# Shaping a nanobody against a BrnT family toxin

The starting design was a nanobody (VHH) that had no dependable modelled position on its target, a BrnT family toxin. All structures here were computed rather than measured, so every effect on binding is a prediction.

Target sequence: MNRRIESFLWLDWVVEKIEEKHGVTLEEVEEAFFNPPHKVRRCASEKYQLFGRSKNGRYLFIVFAWVGHSVKVITARDMTEAERRYYQRK

Starting nanobody: QVQLVESGGALVQPGGSLRLSCAASGFTYPPRYMRWYRQAPGKEREWVAGIITSTGSTSYEDSVEGRFTISRDDARNTVYLQMNSLKPEDTAVYYCAATAKSTPGLYVSYWGQGTQVTVSS

Folding the sequences together gives this model.
Amino acid sequence: MNRRIESFLWLDWVVEKIEEKHGVTLEEVEEAFFNPPHKVRRCASEKYQLFGRSKNGRYLFIVFAWVGHSVKVITARDMTEAERRYYQRK
Amino acid sequence: QVQLVESGGALVQPGGSLRLSCAASGFTYPPRYMRWYRQAPGKEREWVAGIITSTGSTSYEDSVEGRFTISRDDARNTVYLQMNSLKPEDTAVYYCAATAKSTPGLYVSYWGQGTQVTVSS
Repeated sequence: MNRRIESFLWLDWVVEKIEEKHGVTLEEVEEAFFNPPHKVRRCASEKYQLFGRSKNGRYLFIVFAWVGHSVKVITARDMTEAERRYYQRK
Repeated sequence: QVQLVESGGALVQPGGSLRLSCAASGFTYPPRYMRWYRQAPGKEREWVAGIITSTGSTSYEDSVEGRFTISRDDARNTVYLQMNSLKPEDTAVYYCAATAKSTPGLYVSYWGQGTQVTVSS
């Protein structure tokens, strides 16, 4: 992460969605941002993808945007098999 | 005005113990998730331990598990980090953080200013 995170912003329905659909908690997502190593890549419309792990070792794919120095999480789920291979390369 | 105020940071010898406290105030909605982070010189901030307030469930970064204990005083809205068997590599500024609703429909994560822990002989 090349920018310091000052806060996380979560729309309530995003928190509910990732828990209901993917079994991913906001706590696991925040852990992944602070648990090196990460891979981060930019996608369309100033959104970013973070590939990282929770502290329990769960491989997470996270889409987020910057709002100033805050991270706004858009979605999060387990990595696919292909995404895990990408994360583990090098 | 949400405030998180850490205290208890000190200089301590290897093998020693410290208890950090984090007093939280100004929340409209009770915090959902409280935790500690640390940042050593020249390193990125890393998560150390967390507690989910509704269940009391705790979790720890691998290098501190068995040595550190996070706990919460529900009545005081205060989080503690009991640190035992301290090592030089535990030297860092320790930050308290909390996640809570700021308004209906939005969770926000808040940070404290940090407290310095130094472990050296």

Residues are numbered sequentially along each chain, without an antibody numbering scheme. Each mutant was made from, and compared with, the best design so far, called the current lead.

## The binding loops

Lys101→Gly, in the nanobody's third binding loop (CDR3), was expected to reduce affinity. It removed a positive charge and allowed more backbone freedom, but neither version was placed reliably enough for contacts to explain the result.

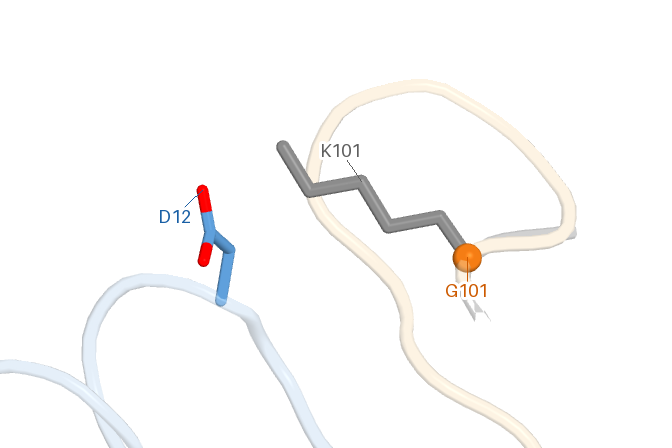
Lys101→Gly near target Asp12, with the old side chain in gray, the new residue in orange and the target in blue. In every panel, a dashed line is a polar contact in that particular model; a bond that most other predictions lack is treated as absent in the text.

Ser59→His/Tyr107→Val was also expected to reduce affinity. CDR2 gained a ring and CDR3 lost one, while the binding mode stayed uncertain.

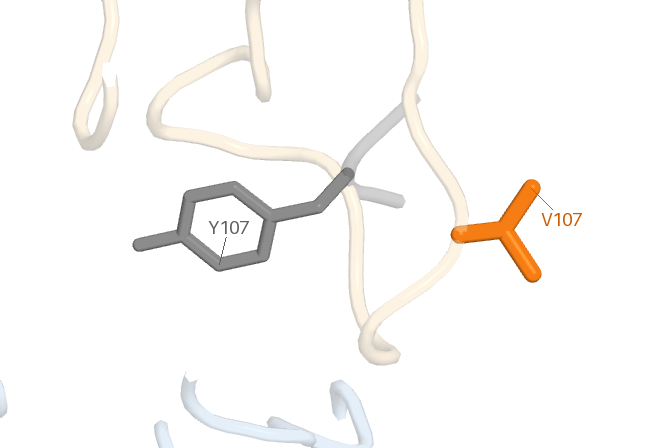
Tyr107→Val, with the old binder laid onto the new pose and no target residue near enough to draw.

For Tyr107→Leu/Ser109→Asp, the prediction was reduced affinity. Trading an aromatic ring for an aliphatic side chain and adding a negative charge gave CDR3 no clear docking site.

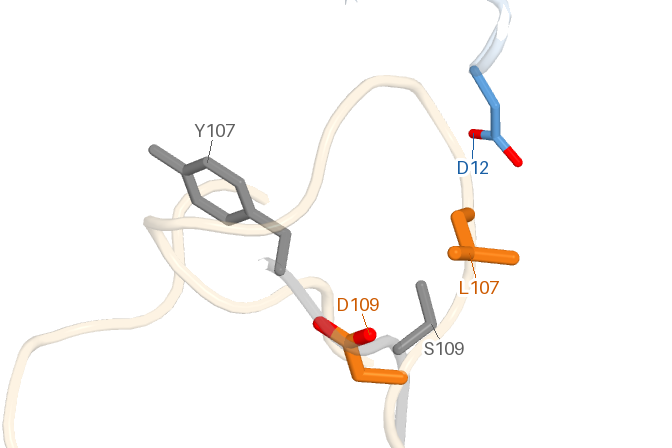
Tyr107→Leu/Ser109→Asp and target Asp12, with the old binder laid onto the new pose.

Tyr107→Pro/Val108→Trp was expected to lower affinity. Proline removes a backbone hydrogen-bond donor and tryptophan adds bulk, but without a credible complex neither could be blamed.

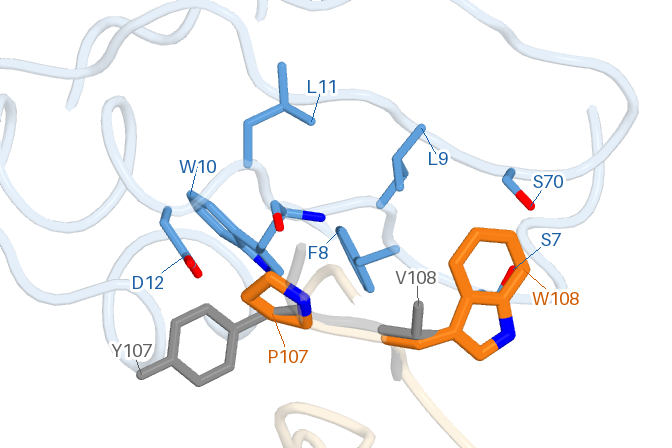
Tyr107→Pro/Val108→Trp beside target Ser7 through Asp12 and Ser70.

Arg35→Asp/Val108→Leu likewise reduced predicted affinity. It reversed a CDR1 charge and enlarged a CDR3 side chain, again leaving no trustworthy contacts to interpret.

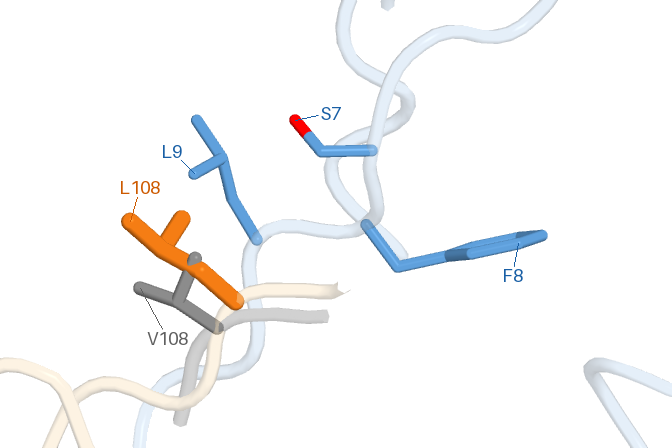
Val108→Leu beside target Ser7, Phe8 and Leu9.

With Gly105→Leu/Tyr107→Leu, affinity was expected to fall. The added aliphatic side chains did not settle the nanobody on the target.

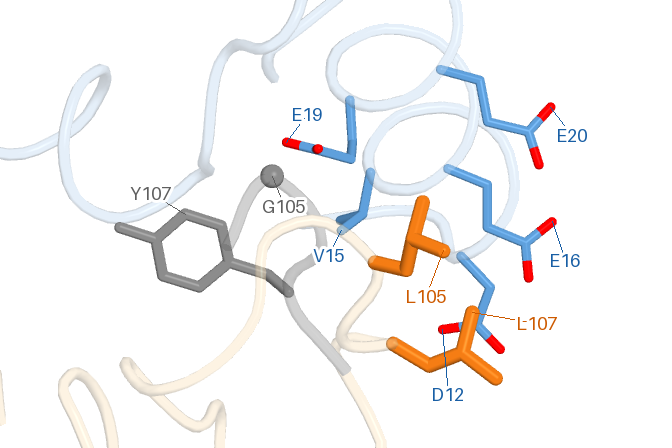
Gly105→Leu/Tyr107→Leu near target Asp12, Val15, Glu16, Glu19 and Glu20, with the old binder laid onto the new pose.

Lys101→Arg/Tyr107→Glu was expected to reduce affinity. It exchanged one basic residue for another and an aromatic residue for an acid. Placement remained unresolved, and the starting design was still the current lead.

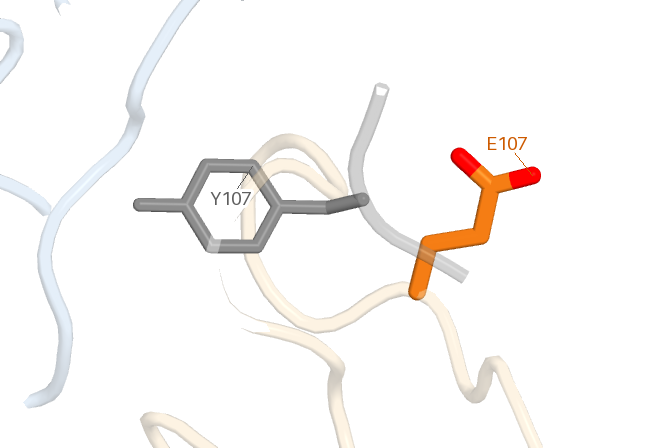
Tyr107→Glu, with the old binder superimposed on the new pose and no target residue within drawing range.

## CDR3 and the target surface

Ser109→Met was expected to enhance affinity greatly, and this mutant became the current lead. The nanobody now took up a defined position, with CDR3 along the target strand running from Ser7 to Leu11. The backbone of Met109 hydrogen-bonded to target Ser7 and to the backbone of Phe8, and the residue packed against both.

Serine has the same backbone groups, so the gain probably came from methionine's long, flexible, nonpolar side chain, whose packing may have held the two backbones in register.

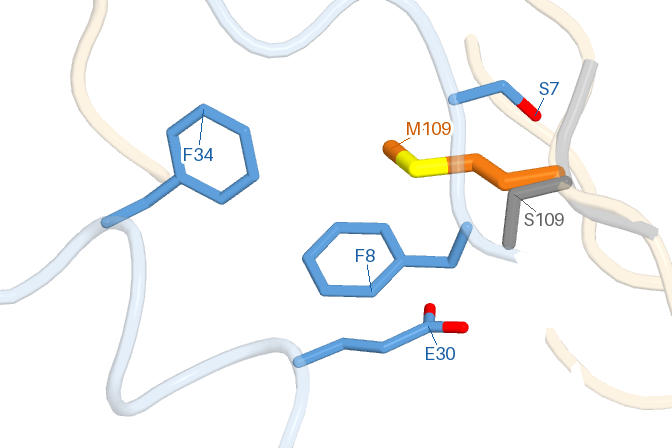
Ser109→Met among target Ser7, Phe8, Glu30 and Phe34.

Leu106→Gly was expected to reduce affinity sharply. Leu106 had rested against target Trp10 and Leu11, and with glycine the complex was no longer well defined. Lost hydrophobic contact and a more flexible loop may both have contributed.

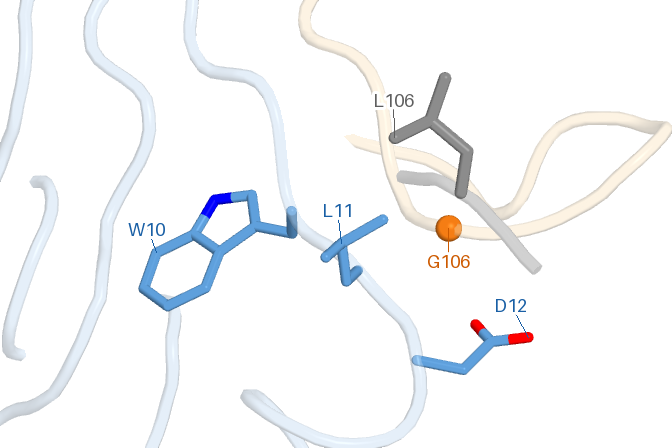
Leu106→Gly beside target Trp10, Leu11 and Asp12.

Met109→Leu reduced predicted affinity. Leucine preserved the hydrogen bonds and the packing against target Phe8, but no longer packed against Ser7. Nearby, target Leu9 lost contact with nanobody Val108 and gained contact with Leu106. A shorter, branched side chain apparently supported the same binding mode while fitting it less well.

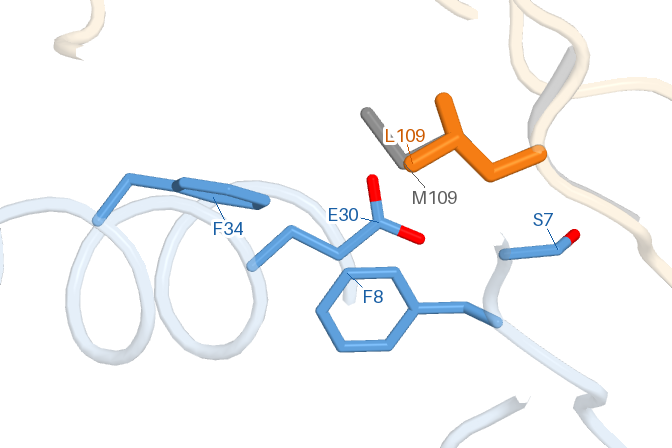
Met109→Leu among target Ser7, Phe8, Glu30 and Phe34.

Tyr107→Glu, now made alone, was expected to reduce affinity greatly. Tyr107 had paired its backbone with that of target Trp10 and lain against Trp10, Asp12, Val15 and Leu26. The mutant had no reliable placement, plausibly because glutamate covered this largely nonpolar patch poorly and brought a like charge toward Asp12.

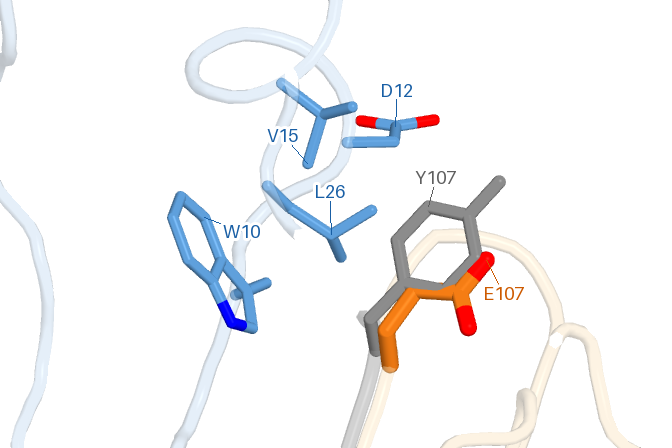
Tyr107→Glu among target Trp10, Asp12, Val15 and Leu26.

For Met109→Tyr, a large reduction in affinity was predicted. Methionine's contacts with target Ser7 and Phe8 gave way to an uncertain binding mode. Taken with serine and leucine, this suggested a site suited to a sizeable, pliable, nonpolar chain, with little tolerance for a rigid phenol ring.

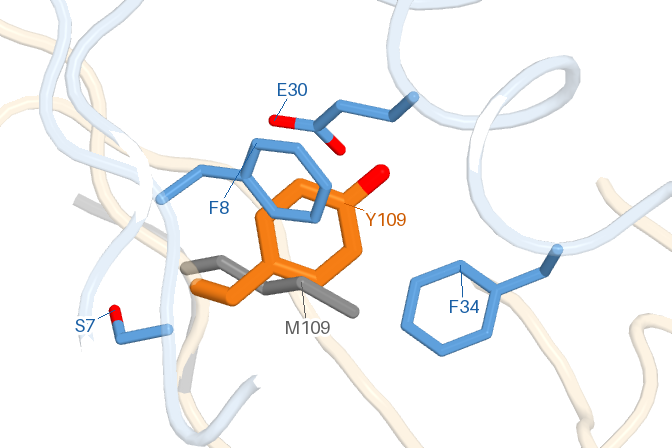
Met109→Tyr laid onto the earlier design's pose, with target Ser7, Phe8, Glu30 and Phe34.

## The target's helical residues

Lys101→Asn was expected to reduce affinity substantially. Lys101 had formed a salt bridge with target Asp12, and the mutant could not be positioned with confidence. Shorter and neutral, asparagine presumably could not replace that attraction.

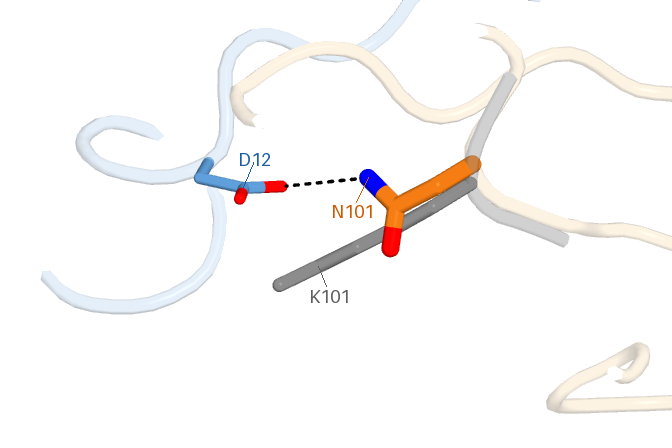
Lys101→Asn beside target Asp12.

In CDR1, Arg32→Gln brought a steep reduction in predicted affinity. Arg32 had made salt bridges with target Glu19 and Glu27 while leaning on Leu26. Glutamine can hydrogen-bond but carries no charge, which may explain why the mutant lacked a settled position.

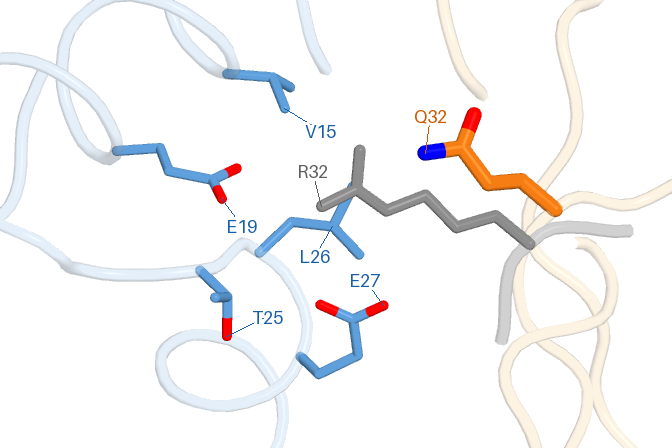
Arg32→Gln near target Val15, Glu19, Thr25, Leu26 and Glu27.

Arg32→His was also expected to reduce affinity greatly, and it too left the complex undefined. Histidine is shorter than arginine and mostly uncharged at neutral pH, so both replacements pointed to a need for reach and positive charge. The Ser109→Met mutant remained the current lead.

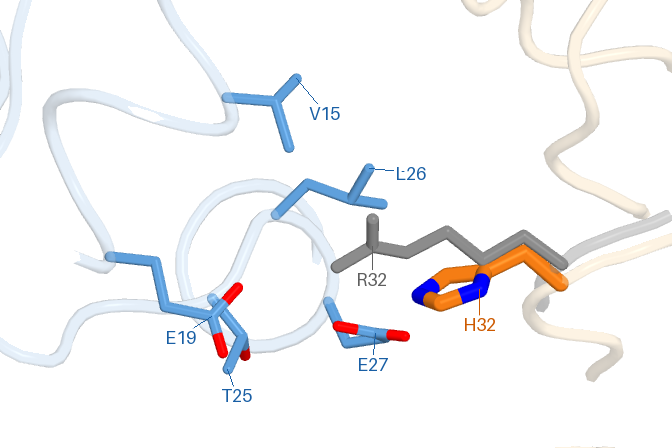
Arg32→His near target Val15, Glu19, Thr25, Leu26 and Glu27.

## CDR1 and the middle of CDR3

Tyr33→His/Leu106→Ile was expected to enhance affinity, and both mutations were carried forward. His33 kept tyrosine's packing against target Glu27 but hydrogen-bonded to Glu30 instead of Glu31. Where leucine had packed against target Trp10 and Leu11, Ile106 only grazed the stretch from Leu9 to Asp12.

Nanobody Arg35 gained a hydrogen bond to the backbone of target Glu27, along with packing against Glu27 and Glu31. Meanwhile, nanobody Glu61, Val108 and Met109 lost their packing against target Lys55, Leu9 and Ser7, respectively. The smaller ring at position 33 may have let CDR1 sit closer to the acidic helix, but neither mutation was tested alone, so the credit could not be assigned.

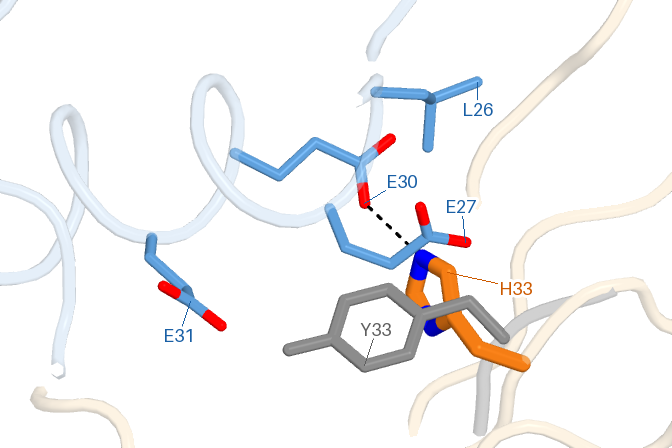
Tyr33→His beside target Leu26, Glu27, Glu30 and Glu31.

Gly105→Tyr enhanced predicted affinity and was kept in the current lead. Tyrosine retained glycine's hydrogen bond between its own backbone and that of target Asp12, while nanobody Met109 lost a contact with target Glu30. The ring made no evident new contact, so the interface did not explain the gain.

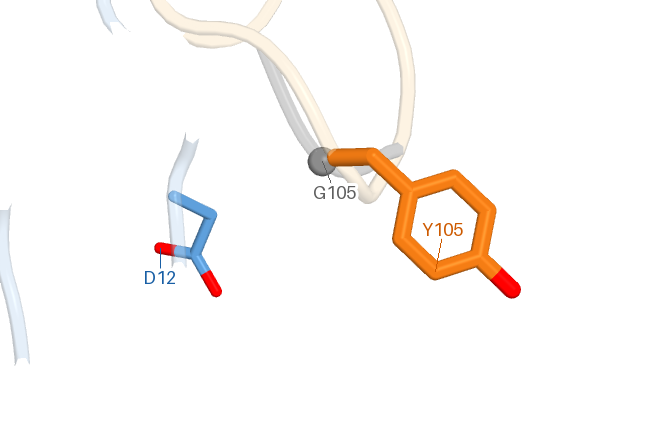
Gly105→Tyr beside target Asp12.

## The whole interface

The best design overall carried Tyr33→His/Gly105→Tyr/Leu106→Ile/Ser109→Met. It was expected to have far greater affinity than the starting nanobody, although its interface was modelled with only moderate confidence.

Final nanobody: QVQLVESGGALVQPGGSLRLSCAASGFTYPPRHMRWYRQAPGKEREWVAGIITSTGSTSYEDSVEGRFTISRDDARNTVYLQMNSLKPEDTAVYYCAATAKSTPYIYVMYWGQGTQVTVSS

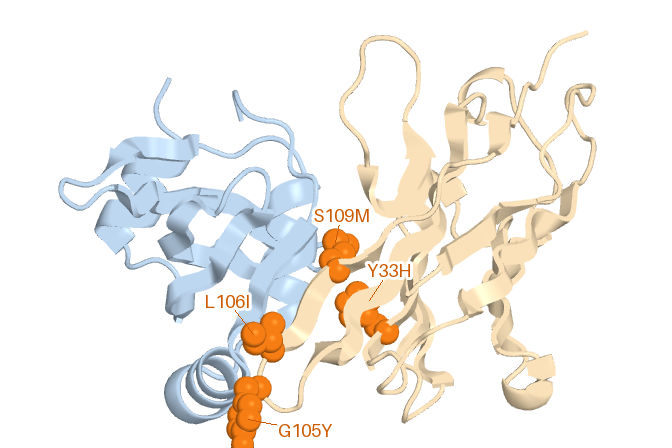
The final complex, with the target in pale blue, the nanobody in pale orange and the side chains that differ from the start as orange spheres.

The predictions favored a binder that paired its CDR3 backbone with the target's strand and the residue just beyond it: nanobody positions 109, 107 and 105 met target Phe8, Trp10 and Asp12, respectively. Methionine was the best residue tried at 109, and tyrosine at 107 covered target Trp10, Val15 and Leu26. Position 106 accommodated leucine or isoleucine, the latter finally resting against target Leu9. Tyrosine was preferred to glycine at 105 for reasons that remained unclear.

They also favored long, positive side chains facing the target's acids. In the final model, nanobody Lys101 formed a salt bridge with target Asp12, Arg32 with Glu27, and Arg35 with Glu30 and Glu31. Nanobody His33 and Thr99 added hydrogen bonds to target Glu30, while framework Tyr37 and Trp111, which were never varied, packed against target Phe34.

The changes to avoid, on these predictions, were removing the positive charge at nanobody position 32 or 101, cutting 106 back to glycine, placing an acid at 107, and using either a small polar residue or a bulky aromatic one at 109.